An arginine on a loop of glutathione S-transferase is the landmark of this site: in the starting model, a three-helix minibinder curls a stretch of its backbone around it. Basic residues and tyrosines line much of the nearby surface.

Target sequence: MILPILYSFRRCPYAMRARMAIIRAGFAHELREVNLRYRPEHMMEISPKGTVPVLQLVNGTVIEESLEIMQYVLDWQLNANEAEWIKRTDEEFKYHLDRYKYPNRYDNVNSLEHRTLASVFLDGLEQHIPSGNLSDAIFPFVRQFANHDRDWFDQQEWPNVHSWLDSNLSSEEFKKCMLKIG

Starting binder: SDDDYIKELREIEAEVLEKYGITPEEFDKLYESPDSDDPHDILQDVFQEYLRRRRERRRREEED

A model of the two together, with the target as the first chain:
Amino acid sequence: MILPILYSFRRCPYAMRARMAIIRAGFAHELREVNLRYRPEHMMEISPKGTVPVLQLVNGTVIEESLEIMQYVLDWQLNANEAEWIKRTDEEFKYHLDRYKYPNRYDNVNSLEHRTLASVFLDGLEQHIPSGNLSDAIFPFVRQFANHDRDWFDQQEWPNVHSWLDSNLSSEEFKKCMLKIG
Amino acid sequence: SDDDYIKELREIEAEVLEKYGITPEEFDKLYESPDSDDPHDILQDVFQEYLRRRRERRRREEED
Repeated sequence: MILPILYSFRRCPYAMRARMAIIRAGFAHELREVNLRYRPEHMMEISPKGTVPVLQLVNGTVIEESLEIMQYVLDWQLNANEAEWIKRTDEEFKYHLDRYKYPNRYDNVNSLEHRTLASVFLDGLEQHIPSGNLSDAIFPFVRQFANHDRDWFDQQEWPNVHSWLDSNLSSEEFKKCMLKIG
Repeated sequence: SDDDYIKELREIEAEVLEKYGITPEEFDKLYESPDSDDPHDILQDVFQEYLRRRRERRRREEED
């Protein structure tokens, strides 16, 4: 094995985190876009959970968590504030985002109630706009939230979030992150 | 067999789409959308249900 292998799904926000980190770090790798309707045999051998992203290093070590992949390729030591923001993103915000987008997936869920609860996270983000690696860890999920009802999102009084999200979406790094393979 | 594996995944996919309230036609449009991430979430649910069923089959075989 000459290069580390990243198994990724282009539009997965967790995989976007990993690809953003890899781009920022200039980390040499072989990118393998996964067919989620039929996962590659090698992917299932190294990571039976079947989730993306998965990074296999040249020595055979497997890193299965998006945040751990980011930390590895960037040599990123999280401080307490960064860890807390990522925890709120991955747990509190993601919980409400899923119920906003997919109310039928859950029992007795009001989609717009969860939009309101997810907005509490965005109110906090508006006052504390992230930068650097923390920004890369958060923005893929805020992108999902914004895209679910873009007209509604654009009307909300979050000028700093809007500017930050637009800056990320127009960046050369994000354009590279979202390039289609083949 | 690969045919049995694929057939089971497609059957589970149909069940998951029905739970989400998404028609197969709507899902195909989402799948082809360049920036929608909905296919990831849905297909991950399909695969996790497949793994759950496989684990349950193994458990019953061990009890017999």

The structures here are models, and every verdict on binding comes from calculation rather than experiment. Each step mutates the reference, meaning the best design so far. The landmark arginine is the target's R11.

The first step is S36D, in the binder loop between helices 2 and 3, where the serine's backbone hydrogen-bonds to target R11. The mutation is predicted to impair binding. The aspartate only grazes target R11 and N147, and binder D38 and D41 lose their salt bridges to target K101. Added negative charge might seem to suit a basic site, but here it appears to unsettle the loop and its neighbours.

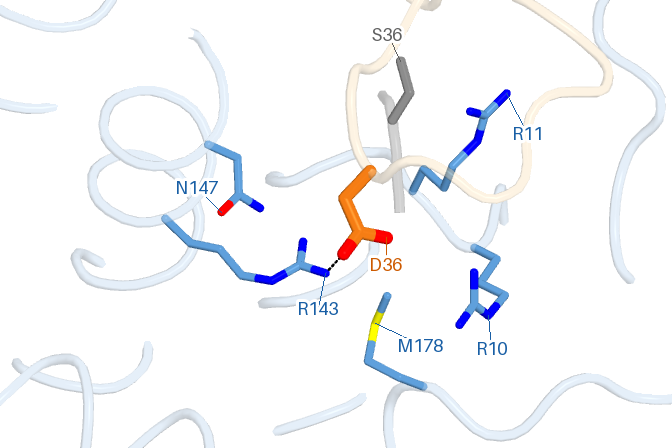
S36D near target R10, R11 and R143, with the old side chain gray, the new one orange and target residues blue. In every panel, a dashed line is a polar contact in that particular model; the text follows the consensus of the predictions, so the two can differ.

L43S shortens a helix 3 leucine that rests against target L36 and R37. Binding is predicted to suffer. The serine hydrogen-bonds to target R39 and the backbone of L36, but no longer packs against R37, and binder H40 loses touch with L36. The new bonds probably do not repay the lost packing.

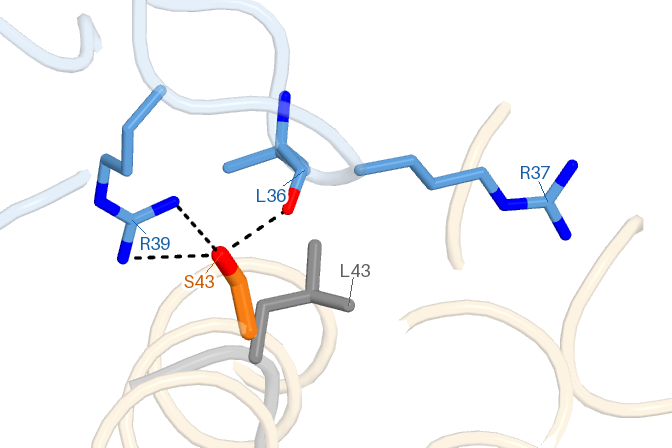
L43S beside target L36, R37 and R39.

D41N neutralizes a helix 3 aspartate that pairs with target K94 and K101, hydrogen-bonds to Y102 and lies near the like-charged D98. This is predicted to impair binding. Asparagine hydrogen-bonds to D98 and still leans on Y102, but gives up the salt bridges. Attraction to the lysines seems to outweigh repulsion from D98.

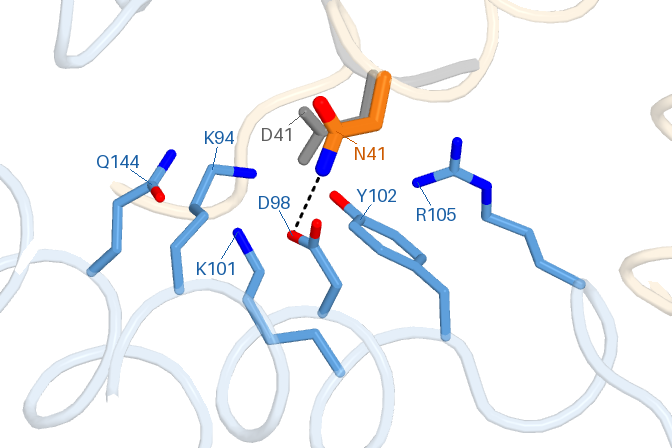
D41N among target K94, D98, K101 and Y102.

H40W enlarges the helix 3 histidine nestled against target F9, C12 and L36. Predicted binding weakens. Tryptophan keeps those partners and also reaches V52, so the contacts do not explain the result, though the larger ring may crowd the spot.

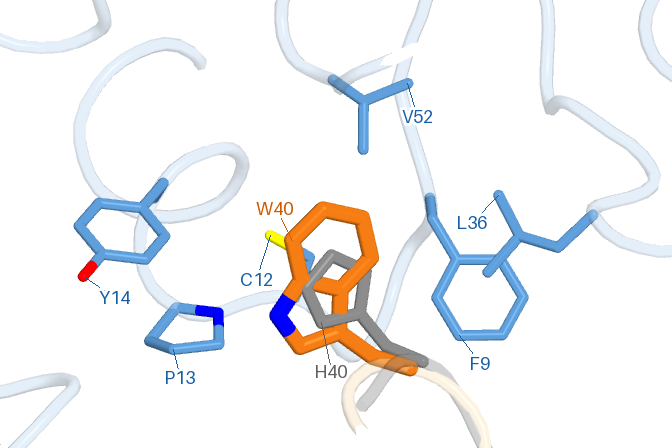
H40W against target F9, C12, L36 and V52.

Further along helix 3, D45N removes the charge that pairs with target R105. The step is predicted to impair binding. The asparagine finds no lasting partner, and binder K19 and Y20 lose contacts with R105, although I42 now touches it. The salt bridge may hold that arginine where helix 1 can also use it.

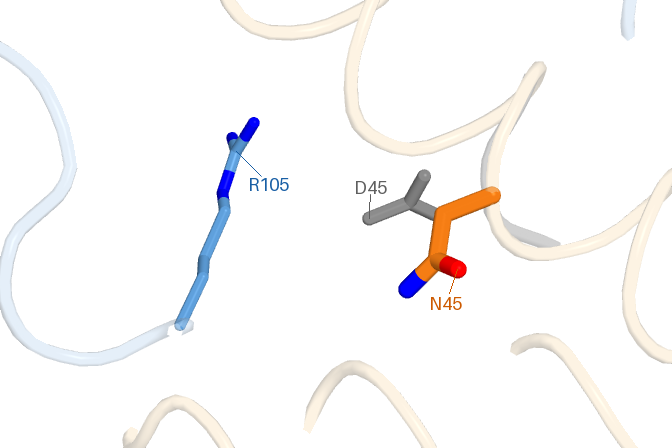
D45N opposite target R105.

D38T replaces an aspartate near the start of helix 3 that forms a salt bridge with target K101 and both hydrogen-bonds to and packs against Y102. It is predicted to improve binding, and this design becomes the reference. Threonine preserves the Y102 interactions without the salt bridge, while binder D41 lets go of target K94. No new contact accounts for the gain; thinning a crowded run of aspartates is one possible reason.

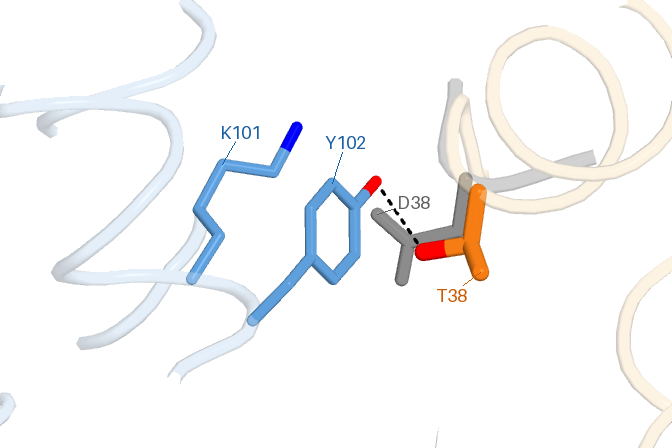
D38T beside target K101 and Y102.

The next step combines D37S and L43Q, both in helix 3. The aspartate touches target R11, pairs with K101 and hydrogen-bonds to Q144, while the leucine lies on target L36 and R37. Together they are predicted to improve binding, so both join D38T in the reference. S37 hydrogen-bonds to K101 and Q144, and Q43 retains the packing that serine partly lost at that position. Binder R10 and Y31 also gain contacts with target R37. A small polar group and a longer side chain seem to suit their respective places, but neither mutation can be credited alone.

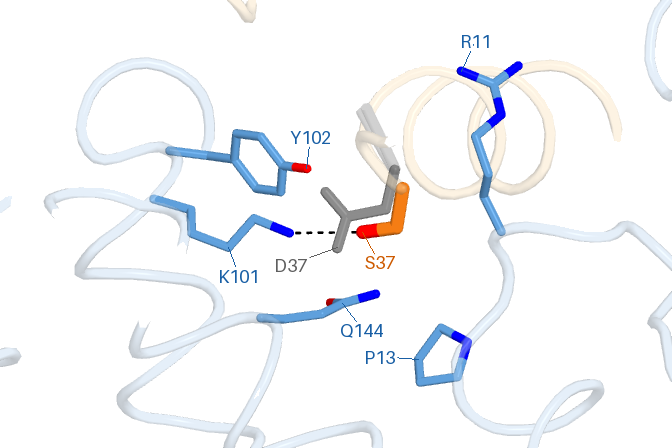
D37S near target R11, K101 and Q144.

R10L in helix 1 comes with F27W in helix 2. Both original residues pack against target R37, and the binder's arginine also hydrogen-bonds to its backbone despite their like charges. The pair is predicted to impair binding severely. L10 has no stable contact, W27 only brushes R37, and binder F47 and L51 leave target K49. Loosening the hold on R37 may shift the wider interface, though the blame cannot be divided.

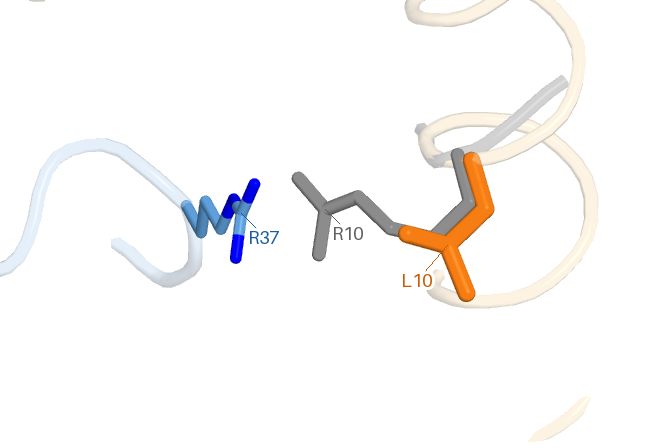
R10L beside target R37.

S36Y and F47Q alter the loop serine whose backbone binds target R11 and the helix 3 phenylalanine lying across target R39, M44, K49 and G50. Predicted binding falls sharply. Y36 keeps the backbone bond. Q47 loses M44 and hydrogen-bonds to the K49 backbone, which binder Q48 releases. Losing an aromatic face is a plausible cause, but the bulky tyrosine could also contribute.

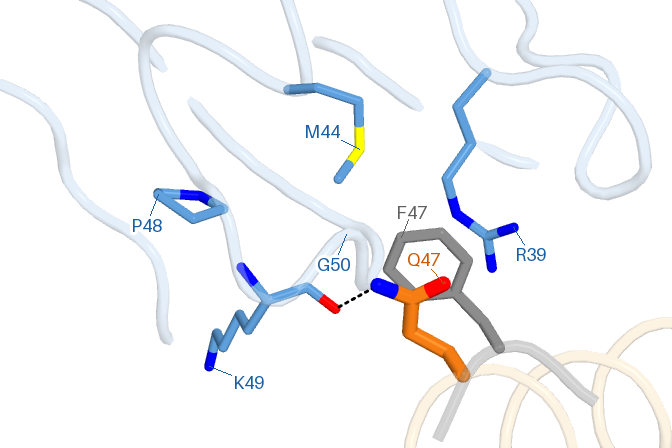
F47Q over target R39, M44, K49 and G50.

S37T and D41E each add a carbon in helix 3. The serine hydrogen-bonds to target K101 and Q144; the aspartate pairs with K101 and hydrogen-bonds to Y102. These conservative mutations are predicted to impair binding greatly. T37 keeps its bonds and adds packing on target R11 and Q144, whereas E41 switches to K94 and loses the Y102 hydrogen bond. As with D41N, this suggests that aspartate's link to K101 and Y102 matters, although the threonine may share responsibility.

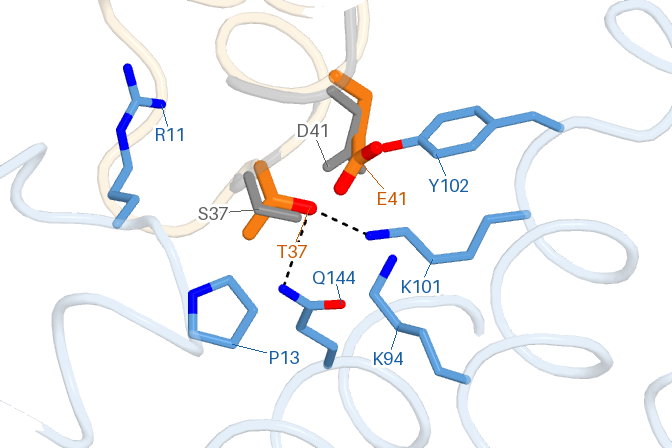
S37T and D41E near target R11, K94, K101, Y102 and Q144.

P34G swaps out a loop proline that, in the current reference, makes only glancing contact with target R11. The mutation is predicted to improve binding and is carried forward. The glycine's backbone hydrogen-bonds to R11, probably because its flexibility lets the loop settle more closely around the arginine.

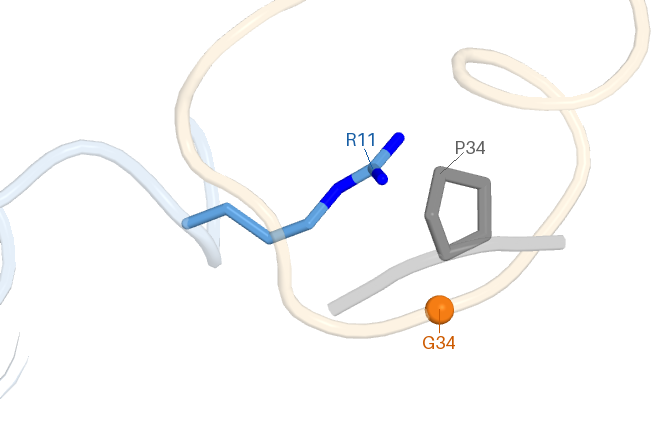
P34G next to target R11.

D28E lengthens a helix 2 acid that forms a salt bridge with target R37. Predicted binding is essentially unchanged, and the reference keeps D28. Glutamate makes the same bridge, suggesting that the flexible arginine accommodates either length.

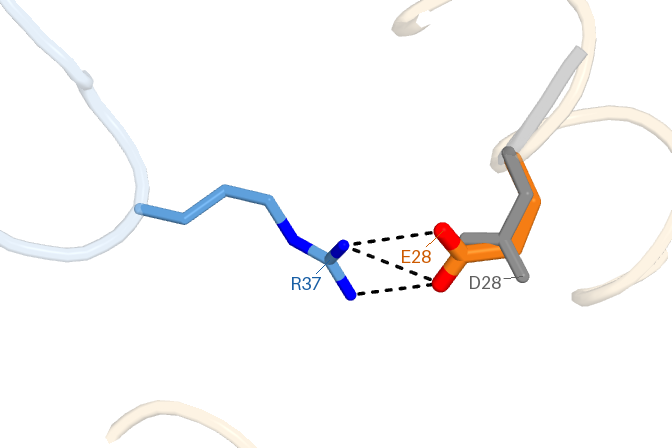
D28E facing target R37.

K19R and D45K both concern target R105: the helix 1 lysine shares a backbone-to-backbone hydrogen bond with it, and the helix 3 aspartate pairs with its charge. The step is predicted to impair binding drastically. The model cannot place this binder reliably, so no new contacts can be read. Repulsion between K45 and R105 would be consistent with D45N, but remains a guess, and K19R is not tested alone.

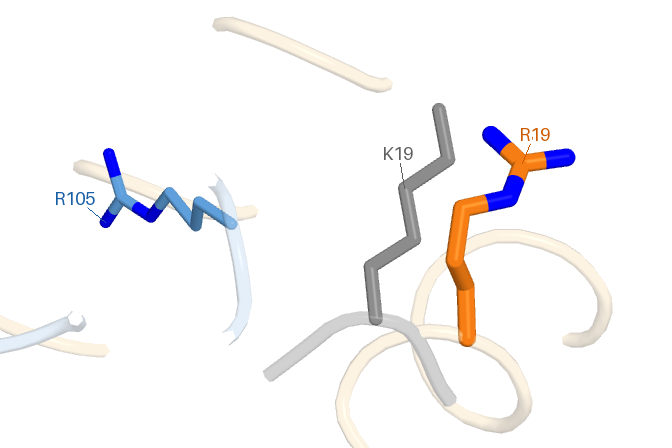
K19R near target R105.

I6L exchanges a helix 1 isoleucine resting on target Y38 for its isomer. It is predicted to leave binding about the same, so I6 stays. Leucine covers the same tyrosine, which apparently tolerates either branching pattern.

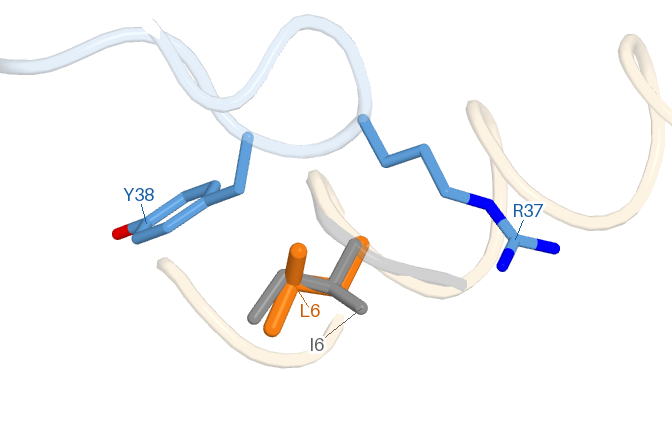
I6L beside target R37 and Y38.

D35G removes the loop side chain that forms salt bridges with the target's R10 and R143. This mutation is predicted to impair binding. G35 scarcely reaches target R11, and the backbones of binder S33 and G34 lose their bonds to that residue. The aspartate likely anchors the loop, so glycine has a different effect here than one position earlier.

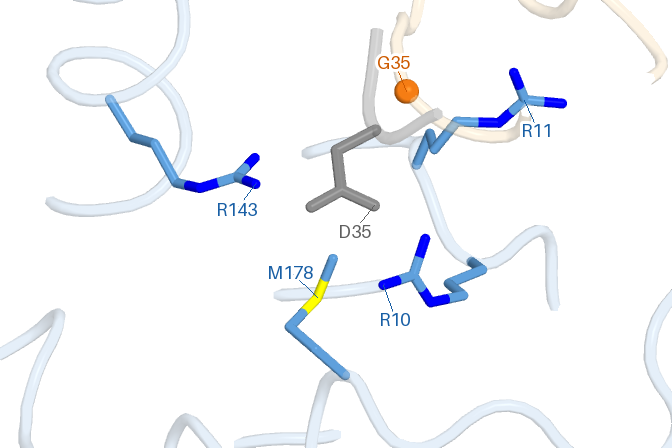
D35G near target R10, R11 and R143.

F27L and Y31W reshape helix 2. Both original rings pack against target R37; the tyrosine also touches F9 and hydrogen-bonds to N35 and the L36 backbone, while its own backbone binds R11. Binding is predicted to worsen. L27 hardly meets R37, and W31 keeps its packing and R11 bond but loses the bonds to N35 and L36. Binder S33 and G34 also release R11. The missing phenyl ring, the missing hydroxyl or both could be responsible.

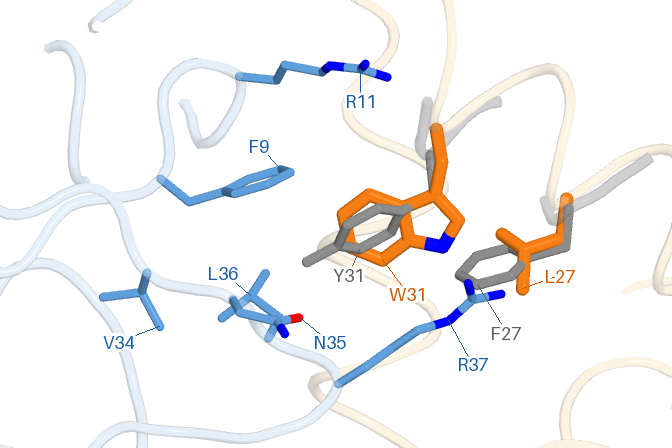
Y31W and F27L near target F9, R11, N35, L36 and R37.

The best design overall is the reference reached with P34G, which also carries D37S, D38T and L43Q. It is predicted to bind far better than the start, with a confidently modelled interface.

Final binder: SDDDYIKELREIEAEVLEKYGITPEEFDKLYESGDSSTPHDIQQDVFQEYLRRRRERRRREEED

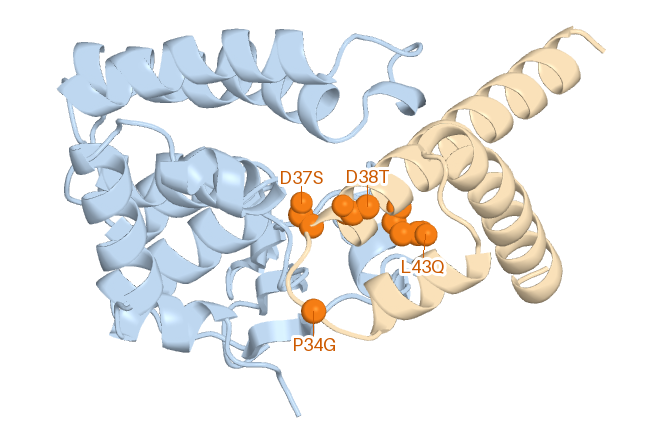
The final complex, with the target pale blue, the binder pale orange and side chains that differ from the start shown as orange spheres.

The predictions favor a binder that surrounds target R11 with backbone hydrogen bonds from the end of helix 2 and the following loop, with glycine at 34 and serine at 36. Negative charge pays where it is well placed: binder D35 toward target R10 and R143, D41 toward K101, and D45 toward R105. At binder positions 37 and 38, small neutral hydroxyl side chains are preferred, facing target K101, Q144 and Y102.

For packing, the models favor histidine at 40 against target F9, C12 and L36, and a side chain at 43 long enough to cover L36 and R37. Binder R10, F27 and Y31 around target R37, and F47 over the patch near M44, appear worth keeping, though each is changed only in a paired step. Position 6 accepts isoleucine or leucine, and position 28 either acid. The predictions argue against stripping the anchoring aspartates of their charge, adding an acid at 36, enlarging 40 to tryptophan, or trading packing at 43 for extra hydrogen bonds.